# Substitutions in a minibinder against a Pseudomonadaceae ATPase

The surface covered by the binder was a largely helical face of an ATPase from Pseudomonadaceae, where nonpolar, polar and charged side chains lay close together. The binder was a helical protein of 71 residues. All structures and binding outcomes described here were computed, and none was measured.

Target sequence: MKIERFEDLIDWTRDTHNLLARCMARCSDKHEETRAKWLLVYIADHERALAETIDKIEKHADPKALHTWIYDYLARNPVLRNQACKSYDTMTVEEISLDIFLTHNQVIDLYRSLARRAEIDGARELAEDLLRLEEHETMRLAQQVNRIHEM

Starting binder: DDDDEDDLRRQLLRVYSEAVAAVRELRAQGKDPSRDEVVAIVKRYGASLKSDNYYYLVQFLVANVALSLAQ

Predicted starting complex, target first:
Amino acid sequence: MKIERFEDLIDWTRDTHNLLARCMARCSDKHEETRAKWLLVYIADHERALAETIDKIEKHADPKALHTWIYDYLARNPVLRNQACKSYDTMTVEEISLDIFLTHNQVIDLYRSLARRAEIDGARELAEDLLRLEEHETMRLAQQVNRIHEM
Amino acid sequence: DDDDEDDLRRQLLRVYSEAVAAVRELRAQGKDPSRDEVVAIVKRYGASLKSDNYYYLVQFLVANVALSLAQ
Repeated sequence: MKIERFEDLIDWTRDTHNLLARCMARCSDKHEETRAKWLLVYIADHERALAETIDKIEKHADPKALHTWIYDYLARNPVLRNQACKSYDTMTVEEISLDIFLTHNQVIDLYRSLARRAEIDGARELAEDLLRLEEHETMRLAQQVNRIHEM
Repeated sequence: DDDDEDDLRRQLLRVYSEAVAAVRELRAQGKDPSRDEVVAIVKRYGASLKSDNYYYLVQFLVANVALSLAQ
């Protein structure tokens, strides 16, 4: 496990969203169903923008928060999964929608747990900010999935 | 862990399937459930789902039921 400090977790989160963005954009080029292509393009842009926001938050974060040791927390909640590009080009709109929910669900659970356990005020506040960002963006995705169904 | 995600995925697919079937049955009776009624149906079949993200889960399920029923 290569995540030891809070900054490592934030880096992992940003990289996860960037991988989703690249993967979904590539799969949208290959997908044959018009609605699925539109959904993949939207999610790819959404994930890319989210990764950029997370990167900006990290760059302006309190170094004390970023350097907070979180190894013991991660040992109890193994967060890291192999981040592999799924074959979204073979999935239906419904399968893509549920997959992105499950991915965001895991990130939200991770930051909620960290915010709950953080003892340093700066680290807790940063974790709460990232949690609120992920929650807000997950709701935006749900709303856009609903609009795609109406197209 | 991976097993927990697979269990949630299976539960979501079950609730989705049951909710679609319930809405289709209402339509066969000449009824046309509103969005609020679809939400209630999803919540009923999803009552056993355990997730701290229940609100988002319901929103995604309702969206997928709506997709399945689109004309």

The starting binder had no reliable modelled pose on the target. Each design was made from the best one so far, called the incumbent, and compared with it.

## Design 1: L57Q and F60L

Binder Leu57 and Phe60, both in helix 3, had no assignable contacts. The predicted outcome of L57Q with F60L for engagement of the target was a loss. The pose remained uncertain. Both substitutions removed nonpolar surface, a possible cost, but neither could be blamed individually.

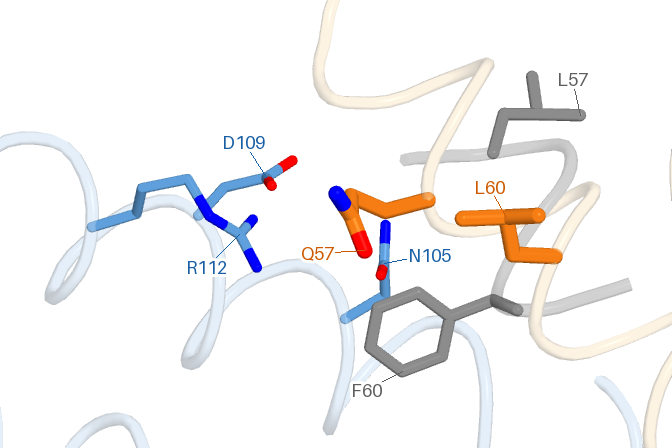
L57Q and F60L near target Asn105, Asp109 and Arg112, with the old binder laid onto the new pose (old side chains gray, new ones orange, target residues blue). Here and below, any dashes link polar atoms that lie close in one sampled model; only those that persist from model to model count as bonds in the text.

## Design 2: Y56K and S68H

Tyr56 and Ser68, also in the binder's helix 3, likewise lacked known partners. For modelled complex formation, the consequence of Y56K with S68H was a loss. No dependable pose emerged to explain it.

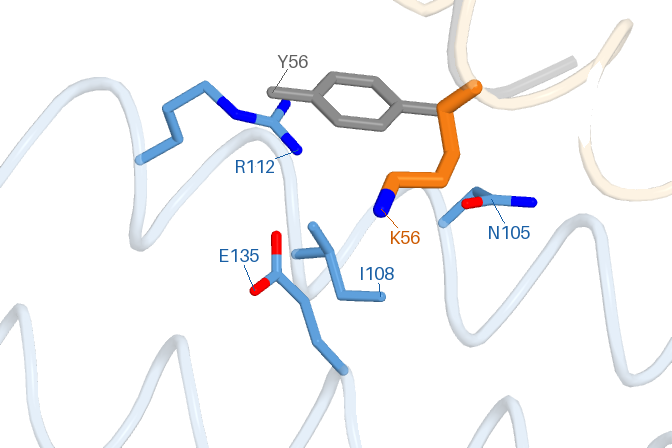
Y56K near target Asn105, Ile108, Arg112 and Glu135, with the old binder laid onto the new pose.

## Design 3: L67V

L67V shortened a binder side chain late in helix 3, whose contacts were still undefined. In silico, the variant's affinity declined relative to the incumbent. Placement stayed uncertain, so contacts offered no explanation, and the starting binder was retained.

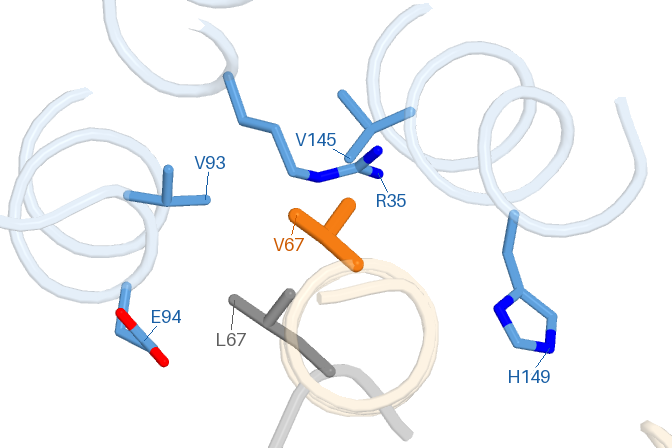
L67V with target Arg35, Val93, Glu94, Val145 and His149.

## Design 4: S51N

Binder Ser51 lay in the loop before helix 3, with no established partner. The predicted outcome of S51N for target engagement was an improvement. A credible pose appeared, in which Asn51 hydrogen-bonded to target Asn105. The longer amide side chain, able both to donate and to accept hydrogen bonds, may have anchored the loop. This design became the incumbent.

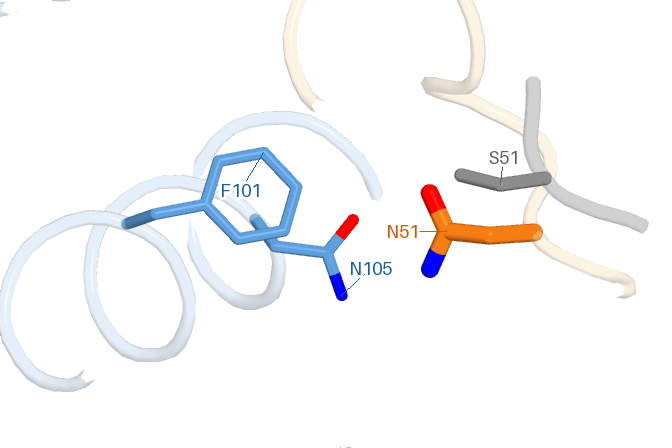
S51N with target Phe101 and Asn105.

## Design 5: Y56L and Q71N

Binder Tyr56 hydrogen-bonded to target Glu135 and rested against both it and Met139, while the binder's terminal Gln71 lay against target Arg35. Together, Y56L and Q71N brought a large gain in modelled complex formation.

Leu56 packed against target Thr138 and Met139, and Asn71 hydrogen-bonded to target Arg35, although binder Asn53 lost a hydrogen bond to the backbone of target Asn105. A compact aliphatic group plausibly suited the methionine and the threonine methyl group, but the credit could not be divided. Both substitutions were carried forward.

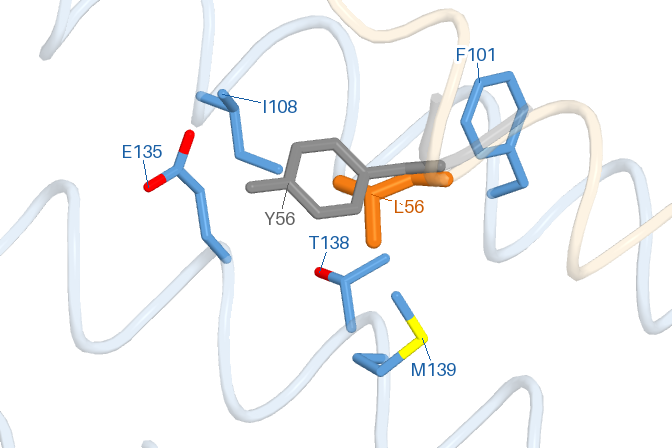
Y56L with target Phe101, Ile108, Glu135, Thr138 and Met139.

## Design 6: L56N

L56N replaced the binder leucine touching target Thr138 and Met139 with a polar residue of similar size. Computed affinity fell far below the incumbent's. The pose became unreliable, suggesting that this position needed nonpolar surface, which both leucine and the earlier tyrosine had supplied.

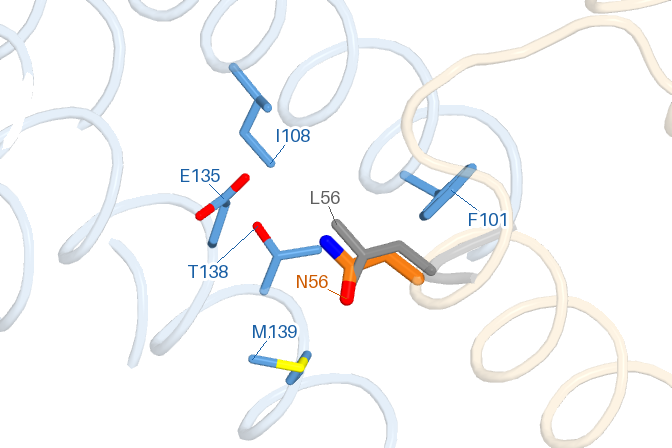
L56N with target Phe101, Ile108, Glu135, Thr138 and Met139.

## Design 7: L12A

Leu12, in the binder's helix 1, sat against target Leu98, Phe101 and Leu102. The predicted outcome of L12A for engagement was a large loss. The binder no longer had a well-defined placement, probably because alanine's methyl group could not fill the space against this hydrophobic patch.

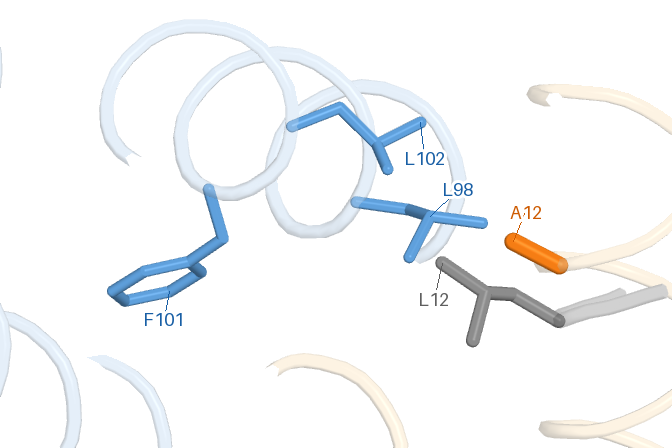
L12A with target Leu98, Phe101 and Leu102.

## Design 8: F60Y

Binder Phe60 nestled among target Ile100, Phe101, Thr138, Leu141 and Ala142. The consequence of F60Y for modelled complex formation was a severe loss, and no trustworthy pose remained. Tyrosine adds only a hydroxyl, but burying it in a mostly nonpolar pocket would likely cause crowding or leave it without a hydrogen-bonding partner.

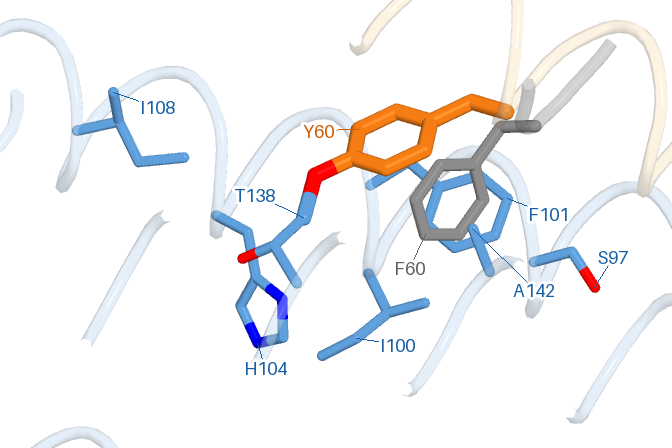
F60Y with target Ser97, Ile100, Phe101, Thr138 and Ala142.

## Design 9: D3N and L57A

Binder Asp3, in helix 1, had no persistent target contact, whereas Leu57 leaned on target Phe101. In silico, the affinity of the D3N and L57A variant declined steeply, and its pose became uncertain. Lost packing against the aromatic ring seemed the likelier cause, although D3N was not tested separately.

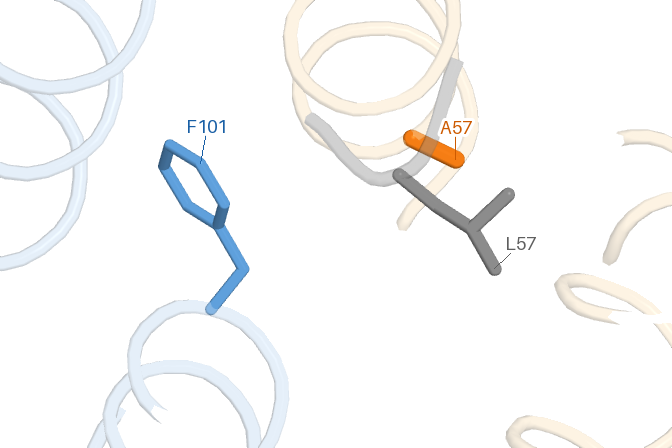
L57A with target Phe101.

## Design 10: R9H

Arg9, in the binder's helix 1, formed a salt bridge with target Asp99, touched Leu102 and lay near the like-charged Lys86. The predicted outcome of R9H for engagement was a loss. His9 kept only the contact with target Leu102. Histidine is shorter and mostly neutral, and losing the salt bridge apparently outweighed any relief from repulsion.

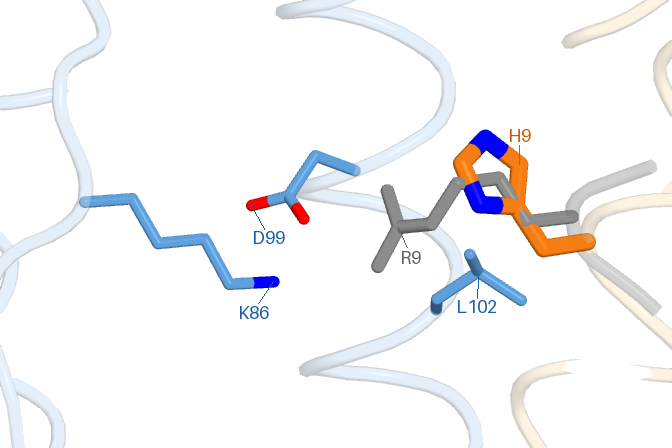
R9H with target Lys86, Asp99 and Leu102.

## Design 11: N64L and A66K

In helix 3, binder Asn64 touched target Glu94 and hydrogen-bonded to Ser97, while binder Ala66 grazed target Asn146. For modelled complex formation, N64L with A66K was a gain.

Leu64 packed against target Glu94, Ser97, Leu98 and Val145. Lys66 still only grazed target Asn146, and binder Leu12 lost contact with target Leu102. Broader nonpolar packing at position 64 probably repaid the lost hydrogen bond, though neither substitution was isolated. The pair joined the incumbent.

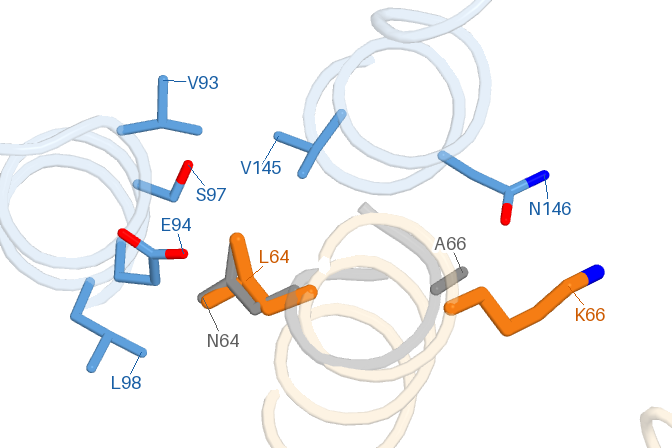
N64L and A66K with target Glu94, Ser97, Leu98, Val145 and Asn146.

## Design 12: L57M and L67V

Binder Leu57 contacted target Phe101, and binder Leu67 rested on target Ile148 and His149. With L57M and L67V, computed affinity was on par with the incumbent's. Met57 preserved the contact, whereas Val67 only brushed its surroundings. Binder Leu12 regained target Leu102, and binder Tyr55 lost a hydrogen bond to target Glu135. These changes may have offset one another, and the incumbent stayed.

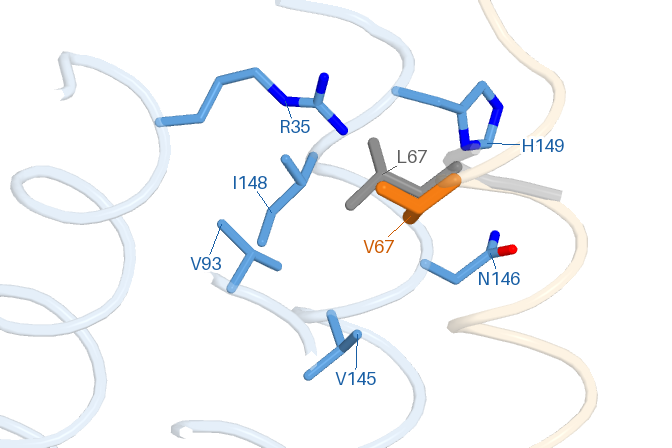
L67V with target Arg35, Val145, Asn146, Ile148 and His149.

## Design 13: D2E and L57M

Asp2, near the binder's N terminus, formed a salt bridge with target Arg81, and binder Leu57 touched target Phe101. The predicted outcome of D2E with L57M was essentially no change. Glu2 gave up the bridge and merely skimmed target Asn82, while Met57 kept its partner. The bridge was perhaps dispensable, or was offset by new contacts such as binder Leu56 with target Glu135. Neither substitution was kept.

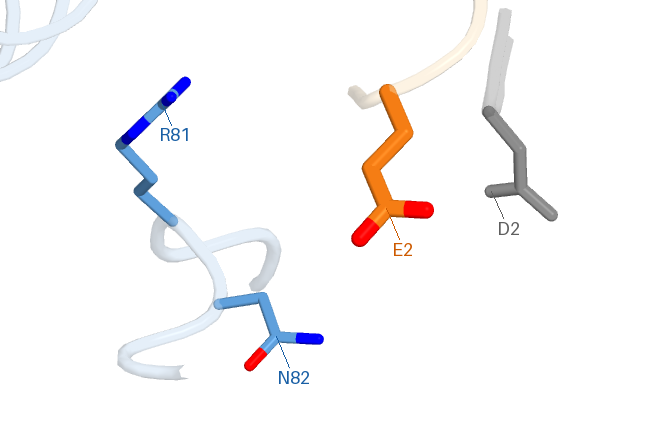
D2E with target Arg81 and Asn82.

## Design 14: E5Q and A70S

Binder Glu5, in helix 1, formed a salt bridge with target Lys86, hydrogen-bonded to Gln106, touched Leu102 and lay near the like-charged Asp99. Binder Ala70 rested on target His149. The consequence of E5Q with A70S for modelled complex formation was a large loss.

Gln5 lost the salt bridge and hydrogen-bonded to the backbone of target Leu102, while Ser70 added a hydrogen bond to target Arg35. Binder Asp52 gained a salt bridge to target Arg116, but binder Tyr16 and Asn51 lost their bonds to target Glu94 and Asn105, respectively. The binder had apparently shifted, and its new polar contacts did not compensate. Either substitution could have been responsible.

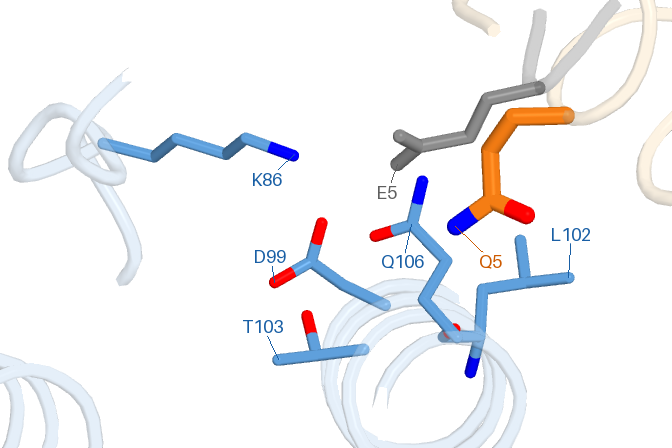
E5Q with target Lys86, Asp99, Leu102 and Gln106.

## Design 15: D52Q and L67V

The binder's loop residue Asp52 sat near target Asp109, a like charge, and binder Leu67 lay on target Ile148 and His149. In silico, the affinity of the D52Q and L67V variant declined. Gln52 touched target Arg112, and Val67 kept leucine's partners, so the contacts did not readily explain the decline.

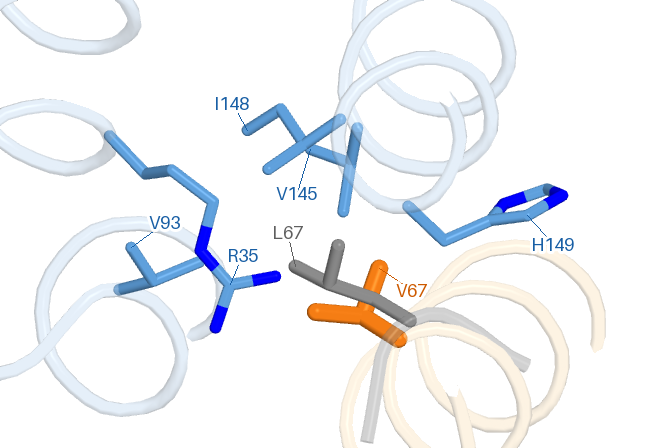
L67V with target Arg35, Val145, Ile148 and His149.

## Design 16: D52Q and L57M

This design again removed the charge of binder Asp52 beside target Asp109, and also changed binder Leu57, against target Phe101. The predicted outcome of D52Q with L57M was no appreciable change. Met57 held its contact, and Gln52 made only glancing contact with target Asp109, Arg112 and Arg116. Relieving the repulsion seemed to offer little, and the incumbent stood.

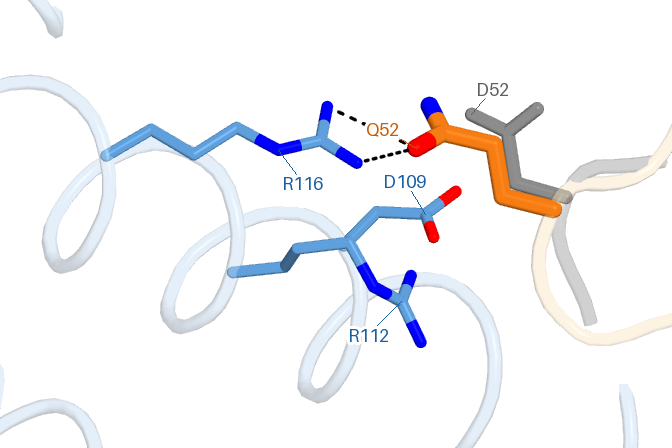
D52Q with target Asp109, Arg112 and Arg116.

## Design 17: L57M

Here binder Leu57, the partner of target Phe101, was changed alone. L57M made no real difference to modelled complex formation. Met57 packed on the same ring, and the binder again exchanged Tyr55's bond to target Glu135 for Leu12's contact with target Leu102. Either large aliphatic side chain appeared to serve, and leucine was retained.

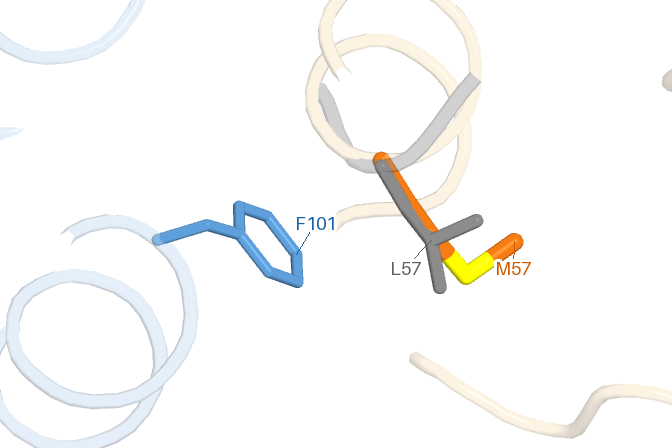
L57M with target Phe101.

## Design 18: L67V and S68K

Binder Leu67 packed against target Ile148 and His149, while its neighbor Ser68 had no lasting target contact. With L67V and S68K, computed affinity dropped far below the incumbent's.

Val67 moved onto target Val145, and Lys68 scarcely reached target Glu94. As in design 14, binder Asp52 paired with target Arg116 while binder Asn51 lost its bond to target Asn105, suggesting a similar unfavorable shift. Because L67V had been tolerated alongside L57M, valine alone might not account for so large a loss.

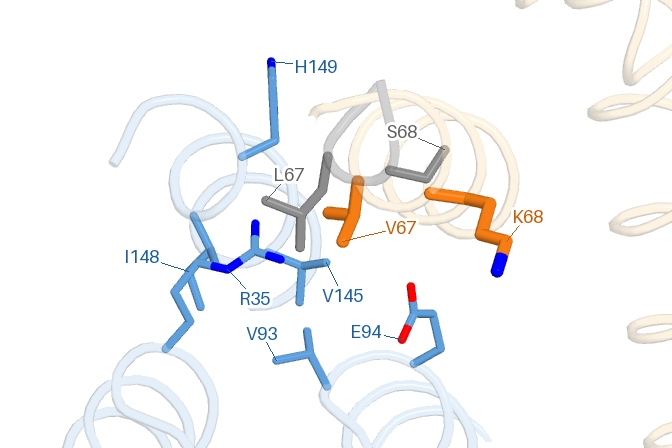
L67V and S68K with target Arg35, Glu94, Val145, Ile148 and His149.

## The resulting binder

Design 11 was the best overall, carrying S51N, Y56L, N64L, A66K and Q71N. Its predicted binding was far better than that of the starting binder, and its interface was modelled with confidence.

Final binder: DDDDEDDLRRQLLRVYSEAVAAVRELRAQGKDPSRDEVVAIVKRYGASLKNDNYYLLVQFLVALVKLSLAN

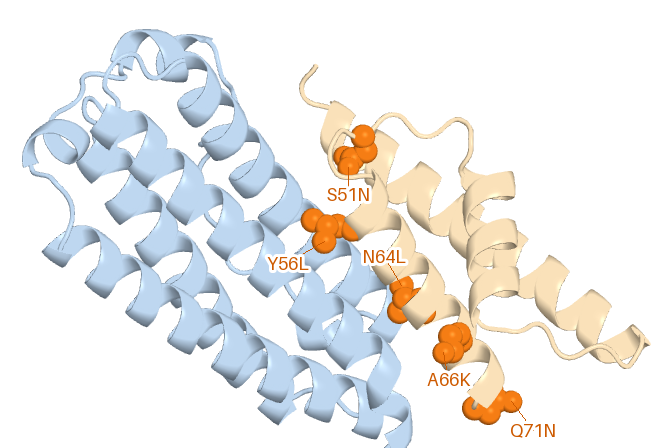
The whole final complex, with the target pale blue, the binder pale orange and side chains differing from the start as orange spheres.

## What the predictions favored

The predictions favored a hydrophobic center spanning binder helices 1 and 3. It comprised Phe60 in the pocket lined by target Ile100, Phe101 and Leu141, Leu12 against target Leu98 and Phe101, and leucine or methionine at binder position 57, also against Phe101. Leucines were preferred at binder position 56, against target Thr138 and Met139, and at 64, against target Leu98 and Val145, although each arrived with a second substitution. Valine never improved on binder Leu67, beside target Ile148 and His149.

Around this center, the models favored binder Asn51 bonded to target Asn105, binder Arg9 paired with target Asp99 and, less certainly, binder Glu5 paired with target Lys86. They argued against shrinking the central side chains, placing a polar amide at binder position 56, adding a hydroxyl to binder Phe60, or giving up the salt bridge of binder Arg9.